The target was an excisionase from Bacillota: MAKSIEDLSTKFLLTFEESSIYFGIGKNKLRNMANYSNTPPDWVVHNGNKTLIKRVLLEKYLLNAETI

The starting binder was a 125-residue nanobody: DVQLVESGGGLVQPGGSLRLSCAASGFTFSSYIMGWFRQAPGKEREFIGAINRSGSFAYYAISERGRFTISRDNSKNTLYLQMNSLRPEDTAVYYCAAVRNLEGSPSEPEEYDYWGQGTLVTVSS

Computed backbone of the complex, before any changes:
């Protein structure tokens, strides 16, 4: 259970739902960004059946993007 | 000759609000990531938040989430910081900063190439 932004800020890896809460971006939009091409972005990690988000790398990606 | 000039600082009572502006010239404003920092007397410069080139995404220091809002108007070459629910500990000189691309953390002052001279915000009863 995600408890707060403060709790999420200490996690190295986030789920799509946690990333949606932390970044204020819809989780379906995040999924579309992660799956846009056959080569996953560097901020995506596949861990067995689950796809996780590297919090710090997504922060940098979002700020460097022209728009989202 | 790049210039960043902050304005809108002043004296405000606790619980009050201020909107800071940062007017940019000498570069293509819409091509830059912008950040806000502050420095209280005797303390190191503290990251407040940063905003991407279009203004579609802003990232905030955890301590500032919910009280401060960063926005930009690329047609006016101006960056904004809306501060609400101000507290005495928000007393500081507030700086805007600019960088074309982040290589590392947005919270590191060394990432930014251009800086304003600052505007003083004093929160006191």
């Amino acid at each position: 259970m995600a408890k707060s932004i403060e709790d999420l800020s200490t996690k190295f890896l986030l789920t799509f739902e946690e990333s949606s809460i932390y970044f204020g971006i819809g989780k379906n939009k995040l999924r579309n960004m992660a799956n846009y091409s056959n080569t996953p972005p560097d901020w995506v990690v596949h861990n067995g059946n689950k796809t996780l988000i590297k919090r710090v790398l997504l922060e940098k990606y979002l700020l460097n993007a022209e728009t989202i | 000759d790049v210039q960043l000039v902050e304005s809108g600082g002043g004296l405000v009572q606790p619980g009050g609000s201020l909107r800071l502006s940062c007017a940019a010239s000498g570069f293509t404003f819409s091509s830059y990531i912008m950040g806000w920092f502050r420095q209280a007397p005797g303390k190191e410069r503290e990251f407040i938040g940063a905003i991407n080139r279009s203004g579609s995404f802003a990232y905030y220091a955890i301590s500032e989430r919910g009280r401060f809002t960063i926005s930009r108007d690329n047609s006016k070459n101006t960056l904004y910081l809306q501060m609400n629910s101000l507290r005495p500990e928000d007393t500081a000189v507030y700086y805007c900063a600019a960088v074309r691309n982040l290589e590392g953390s947005p919270s590191e002052p060394e990432e930014y190439d251009y800086w304003g001279q600052g505007t003083l915000v004093t929160v006191s009863s």

The site covered a helical surface of the target and its C-terminal tail. Target Leu63 lay at the centre, surrounded by binder Ile33 from CDR1, Ala50, Asn52, Phe57 and Tyr59 from CDR2, and Leu102 and Pro106 from CDR3. CDR2 also hydrogen-bonded along the target's tail, from Glu66 to Ile68. Numbering is sequential along each chain, not by an antibody scheme.

Every structure and effect on binding described here was predicted by computation, not measured. Each mutant was built on and compared with the template, the best design up to that point.

S54K+Y59K was predicted to bind about as well as the starting design, which remained the template. Binder Lys54 gave up the serine's hydrogen bonds to target Glu66 and Thr67. Binder Lys59 lost the tyrosine's packing against target Tyr22 and Leu63, but still hydrogen-bonded to Tyr22 and formed a salt bridge with target Glu59. The new charge pair may have offset the losses.

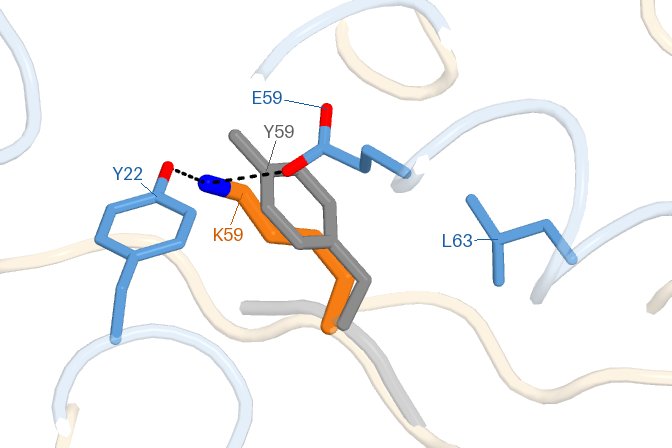
Y59K beside target Tyr22, Glu59 and Leu63, with the old side chain gray, the new one orange and target residues blue. The close-ups each come from a single predicted structure, whose polar contacts are dashed; the description keeps to bonds found in a majority of the models.

With S54T+L102K, the modelled interaction got weaker. No reliable bound structure emerged, so only the old contacts offered clues. Binder Leu102 had rested on target Leu63, where a charged lysine may fit poorly, and threonine's extra methyl could have crowded the hydrogen bonds to the tail.

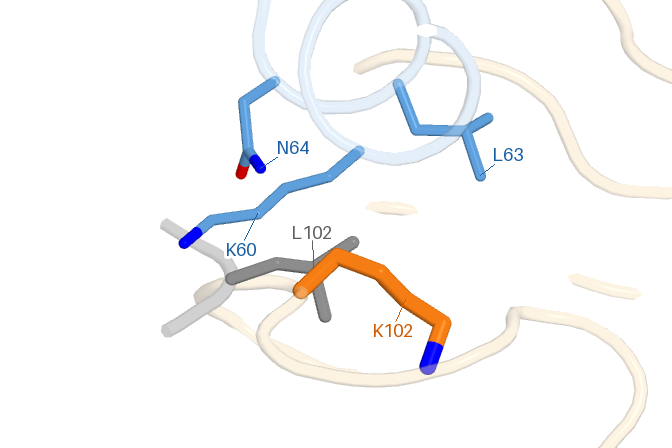
L102K with target Lys60, Leu63 and Asn64.

F57M+G104Q was predicted to bind far more weakly, and its placement was uncertain. Binder Phe57 had occupied a hydrophobic patch of target Phe23, Ile25, Leu62, Leu63 and Ile68, which flexible methionine may fill less well than a flat ring. Binder Gly104 had only grazed target Lys60, but replacing a glycine can also alter a loop's shape.

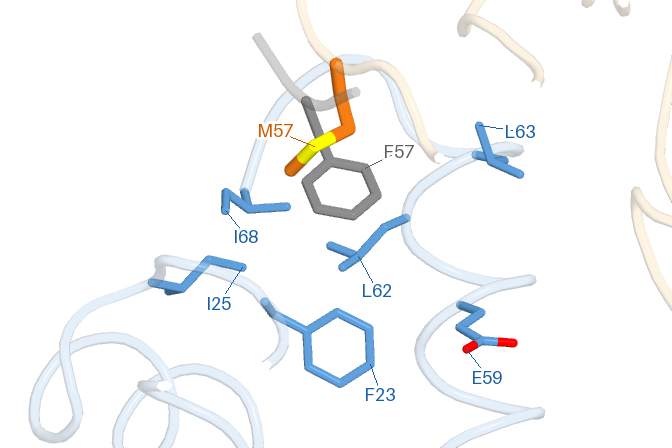
F57M among target Phe23, Ile25, Leu62, Leu63 and Ile68.

For R53Y+S54N+F57L, the predicted effect was strongly negative. The mutations removed binder Arg53's salt bridge to target Glu66, replaced a serine bonded to the tail, and put a smaller side chain in the hydrophobic patch. Any of these could have mattered, and there was no dependable structure to inspect.

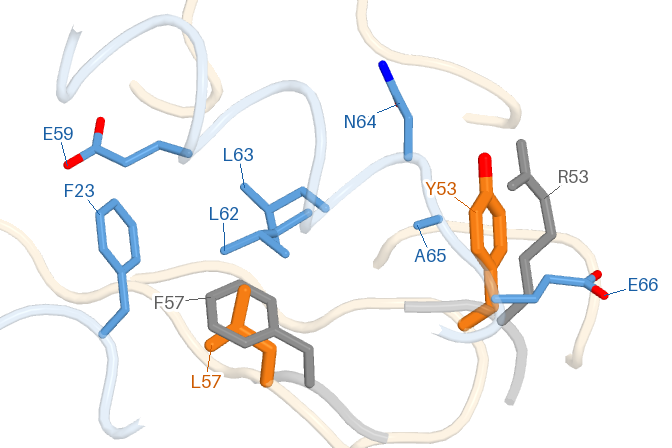
F57L and R53Y near target Phe23, Leu62, Leu63, Asn64 and Glu66.

S54L+S56L+Y59F was predicted to bind worse, with no trustworthy arrangement of the complex. Each mutation removed a hydroxyl. The binder's serines had hydrogen-bonded to the tail, and its tyrosine to target Tyr22 and Glu59, so the combined loss of polar partners was a plausible cause.

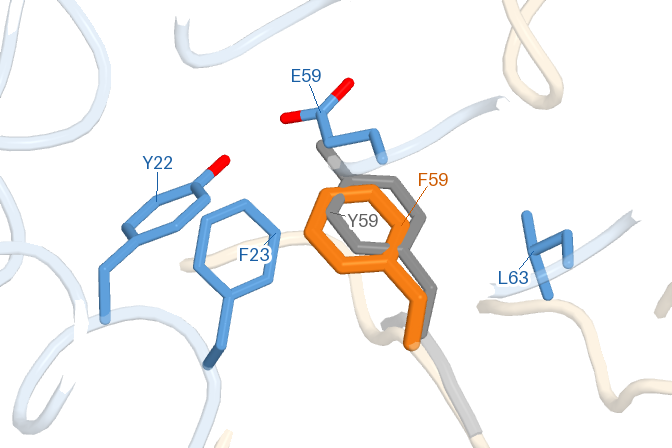
Y59F with target Tyr22, Phe23, Glu59 and Leu63.

S56N+N101S was predicted to bind more tightly and became the template. Binder Asn56 kept the hydrogen bonds to target Thr67 and the Ile68 backbone, and its longer side chain added packing against Ile68. Binder residue 101 only brushed target Asn64 before and after. Elsewhere, binder Arg53, Tyr59 and Pro106 gained packing against target Glu66, Phe23 and Glu59, respectively. The contacts pointed toward S56N, but neither mutation was tested alone.

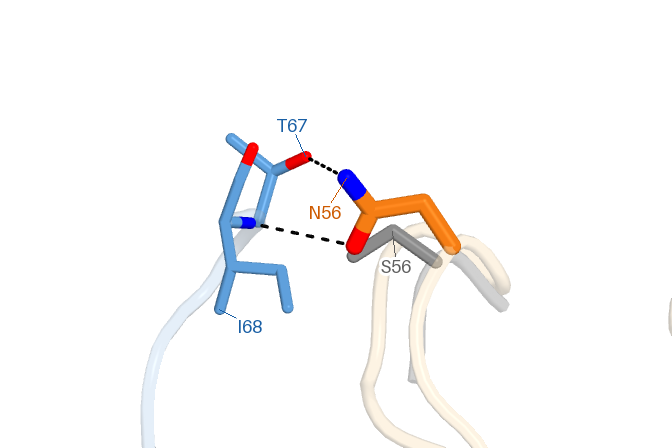
S56N beside target Thr67 and Ile68.

S30Y+R53N+F57M made the modelled interaction much weaker and left the binding geometry unresolved. Binder Ser30 had hardly reached the target. The likelier costs were losing the arginine paired with target Glu66 and the ring seated in the hydrophobic patch.

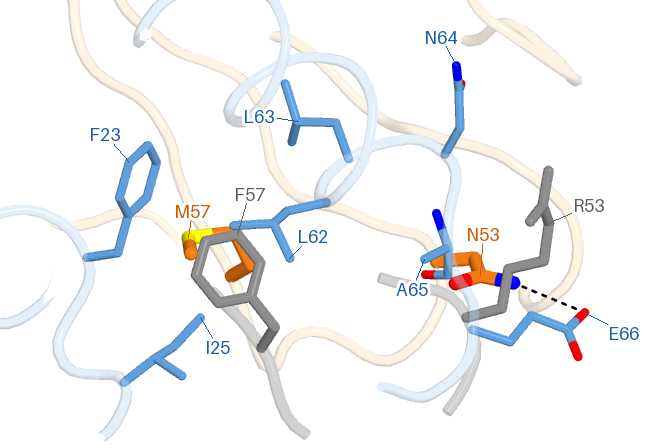
F57M and R53N near target Phe23, Leu62, Leu63, Asn64 and Glu66.

I51F+P106Y was predicted to bind far worse, and could not be placed reliably. Binder Pro106 had lain against target Glu59 and Leu63, and a tyrosine would add bulk while releasing proline's constraint on the backbone. Binder Ile51 had made little target contact, so any harm from phenylalanine may have arisen within the nanobody.

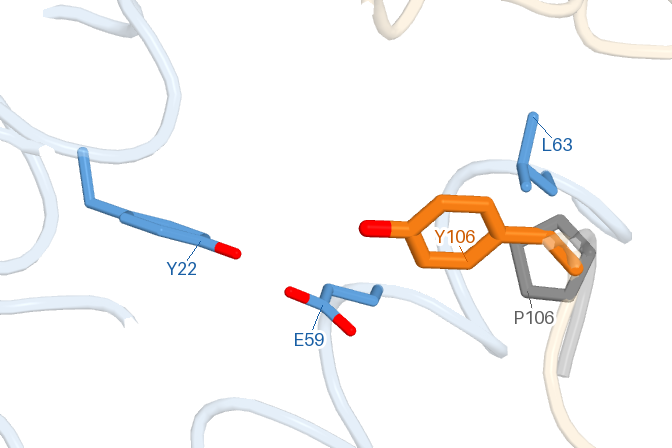
P106Y with target Tyr22, Glu59 and Leu63.

The predicted effect of N56L+L102Q+P106M was strongly negative, with no convincing bound structure. Leucine could not supply binder Asn56's side-chain hydrogen bonding to the tail. The other mutations changed two nonpolar neighbours of target Leu63, perhaps loosening the enclosure around it.

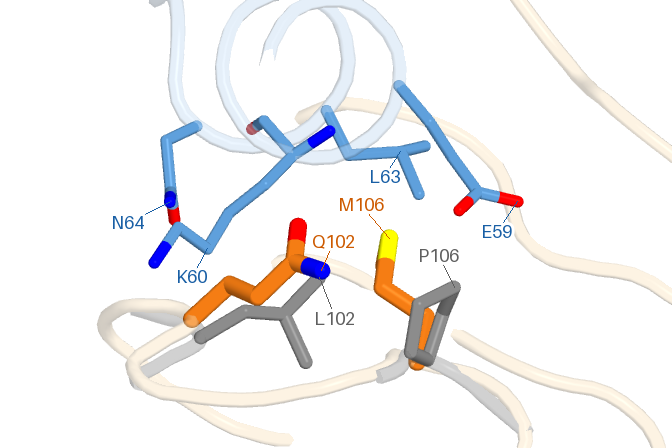
L102Q and P106M, laid onto the earlier design's pose, with target Glu59, Lys60, Leu63 and Asn64.

With I33V+G104Y+S107Y, the modelled interaction got stronger, and all three mutations were carried forward. The smaller binder Val33 still met target Leu63 but no longer Asn64, against which binder Arg53 now packed. Binder Tyr104 lightly touched target Val56 and Lys60, while binder Tyr107 just reached target Glu59, where binder Pro106 lost its packing. These modest shifts did not clearly explain the gain.

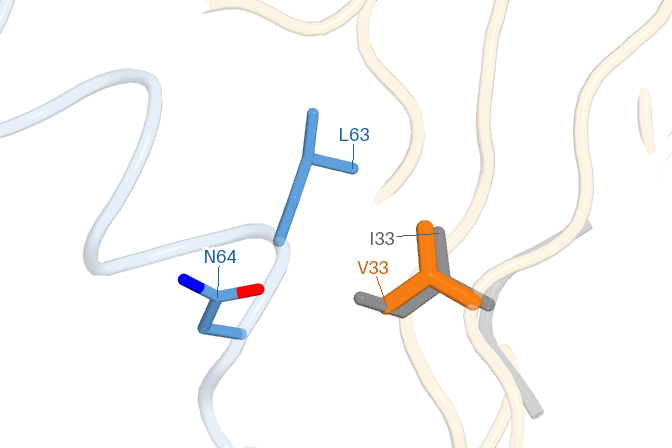
I33V beside target Leu63 and Asn64.

Y59L+E103K was predicted to bind better and became the next template. Binder Leu59 retained packing against target Glu59 and Leu63 while giving up the tyrosine's hydrogen bonds, which were evidently dispensable here. Binder Lys103 preserved the backbone hydrogen bond to target Lys60, and binder Tyr107 settled against target Glu59. The charge reversal may have suited a site with several glutamates, or leucine may have made room for Tyr107, but the two contributions were not separated.

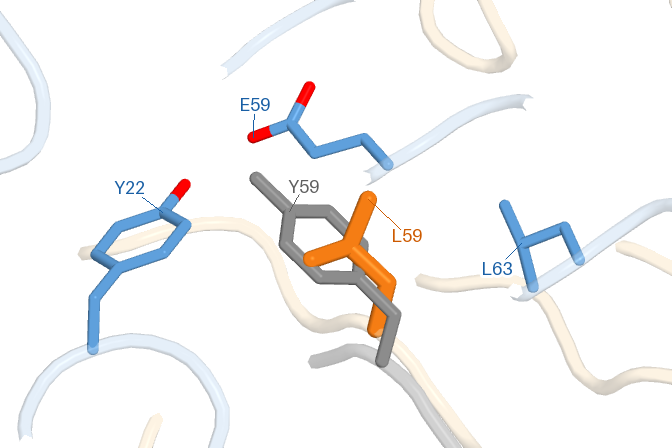
Y59L with target Tyr22, Glu59 and Leu63.

S54H+N56S was predicted to bind more weakly. Binder His54 still contacted target Glu66, but lost the backbone-to-backbone hydrogen bond there and the contacts with target Thr67. Binder Ser56 kept only its bond to the target Ile68 backbone. With neither position holding Thr67, a looser grip on the tail was the likely cause.

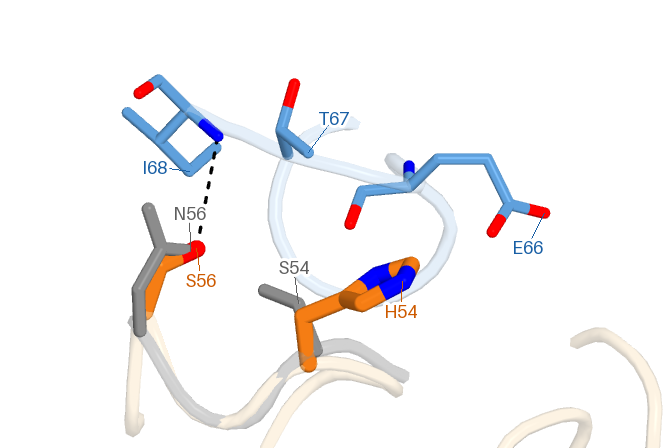
S54H and N56S along target Glu66, Thr67 and Ile68.

Y104F+S105T left predicted binding essentially unchanged and was not adopted. Binder Phe104 skimmed target Lys60, and binder Thr105 skimmed target Val56. At this edge of the interface, removing a hydroxyl and adding a methyl apparently mattered little.

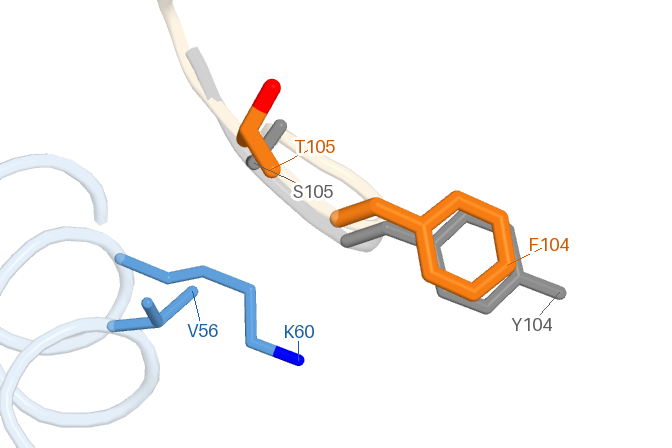
Y104F and S105T near target Val56 and Lys60.

N52W+S54H was predicted to bind much worse, and its position on the target was unclear. Binder Asn52 had sat against target Leu63, where tryptophan was probably too bulky. Histidine may also have disturbed binder Ser54's pairing with the tail.

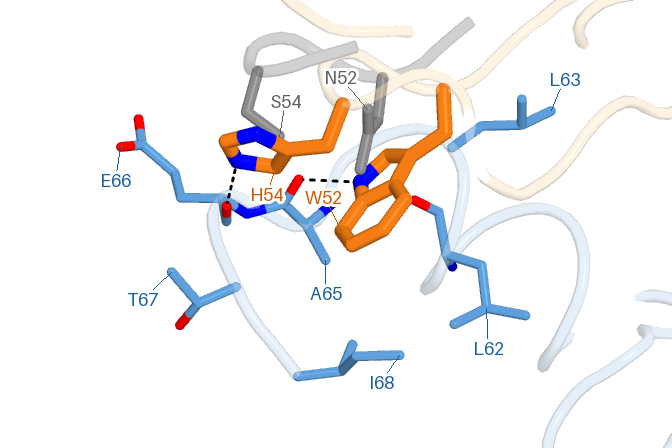
N52W and S54H with target Leu62, Leu63, Glu66, Thr67 and Ile68.

S30I+V33E+F57Y had a large negative predicted effect. Binder Tyr57 kept target Leu62 but lost Phe23, Leu63 and Ile68, suggesting that the patch accommodated a hydroxyl poorly. Binder Glu33 gained packing and a hydrogen bond at target Asn64, but brought a charge against nonpolar Leu63. Binder Ile30 made no lasting contact.

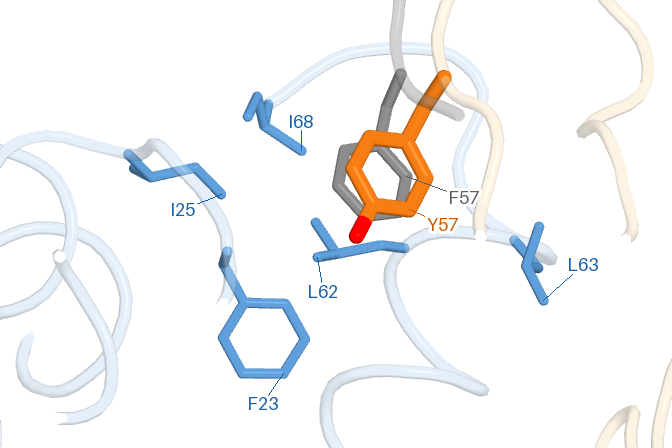
F57Y among target Phe23, Ile25, Leu62, Leu63 and Ile68.

With L59Y+S101E+K103P, the modelled interaction got weaker. Binder Tyr59 recovered its hydrogen bonds to target Tyr22 and Glu59, and binder Glu101 packed against target Asn64. Binder Pro103, however, lost the backbone hydrogen bond to target Lys60, possibly because proline restricted the loop.

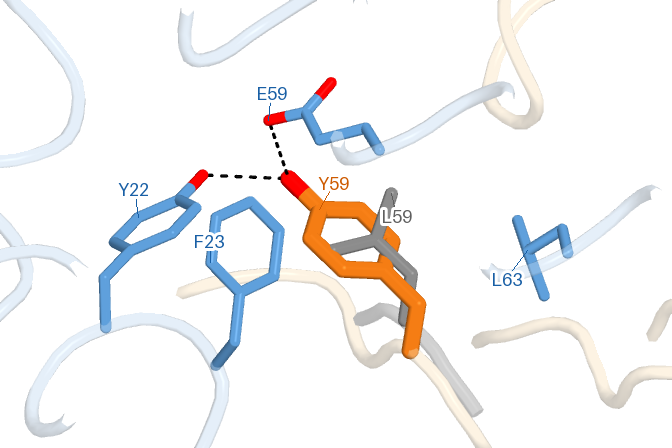
L59Y with target Tyr22, Phe23, Glu59 and Leu63.

L59Y+S101E was also predicted to bind worse than the template, so the proline was not needed for a loss. The tyrosine's hydrogen bonds returned again, but binder Tyr107 lost its packing against target Glu59, and binder Glu101 scarcely met target Asn64. Competition between the tyrosines or the added negative charge might have been responsible. Extra hydrogen bonds did not guarantee a better prediction.

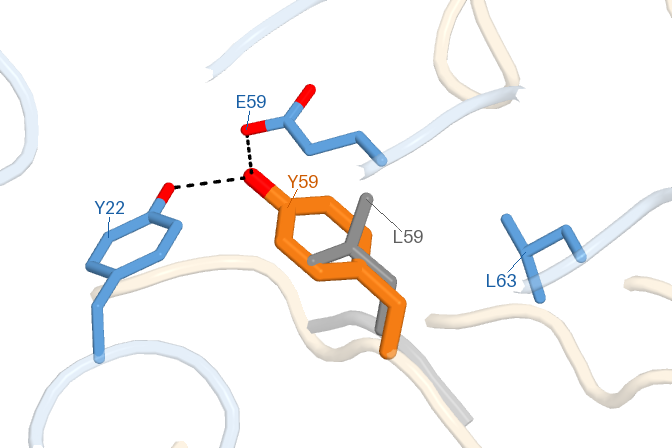
L59Y beside target Tyr22, Glu59 and Leu63.

F57T+L102D was predicted to bind far more weakly and gave no credible complex. A small polar threonine replaced the binder's ring in the hydrophobic patch, and a charged aspartate replaced its leucine against target Leu63. Both probably left nonpolar target surface poorly covered.

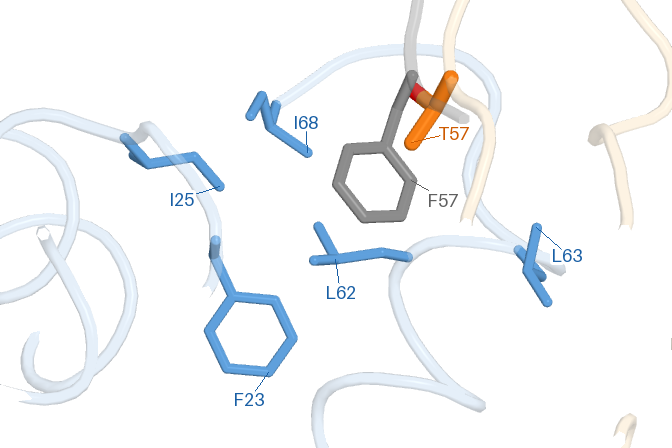
F57T among target Phe23, Ile25, Leu62, Leu63 and Ile68.

The best design overall carried I33V+S56N+Y59L+N101S+E103K+G104Y+S107Y. It was predicted to bind far better than the starting nanobody, with moderate confidence in the modelled interface.

Its sequence was: DVQLVESGGGLVQPGGSLRLSCAASGFTFSSYVMGWFRQAPGKEREFIGAINRSGNFALYAISERGRFTISRDNSKNTLYLQMNSLRPEDTAVYYCAAVRSLKYSPYEPEEYDYWGQGTLVTVSS

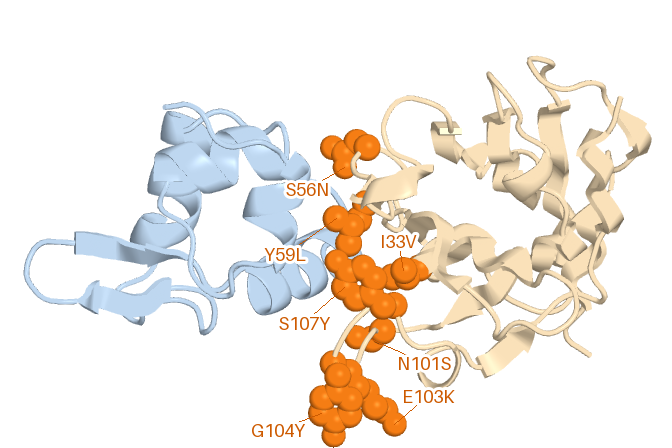
The whole final complex, with the target pale blue, the binder pale orange and side chains that differ from the start as orange spheres.

The predictions favored a binder that enclosed target Leu63 and its hydrophobic neighbours with Phe57, Leu102 and Pro106, supported by compact residues at binder positions 33, 50 and 52. Every mutant that replaced Phe57 fared far worse, although each carried other mutations too. Along the target's tail, they favored polar binder residues: Arg53 beside target Asn64 and Glu66, a small Ser54 pairing with the backbone, and Asn56 reaching target Thr67 and Ile68. Near target Glu59 and Lys60, the preferred combination was binder Leu59, Lys103 and Tyr107, while binder positions 104 and 105 tolerated conservative changes.

The changes to avoid, as far as combined mutations could show, were charged or polar replacements at binder positions 33 and 102, bulky residues at 52 and 106, loss of the tail's hydrogen bonds without compensation, and Tyr59 together with Glu101.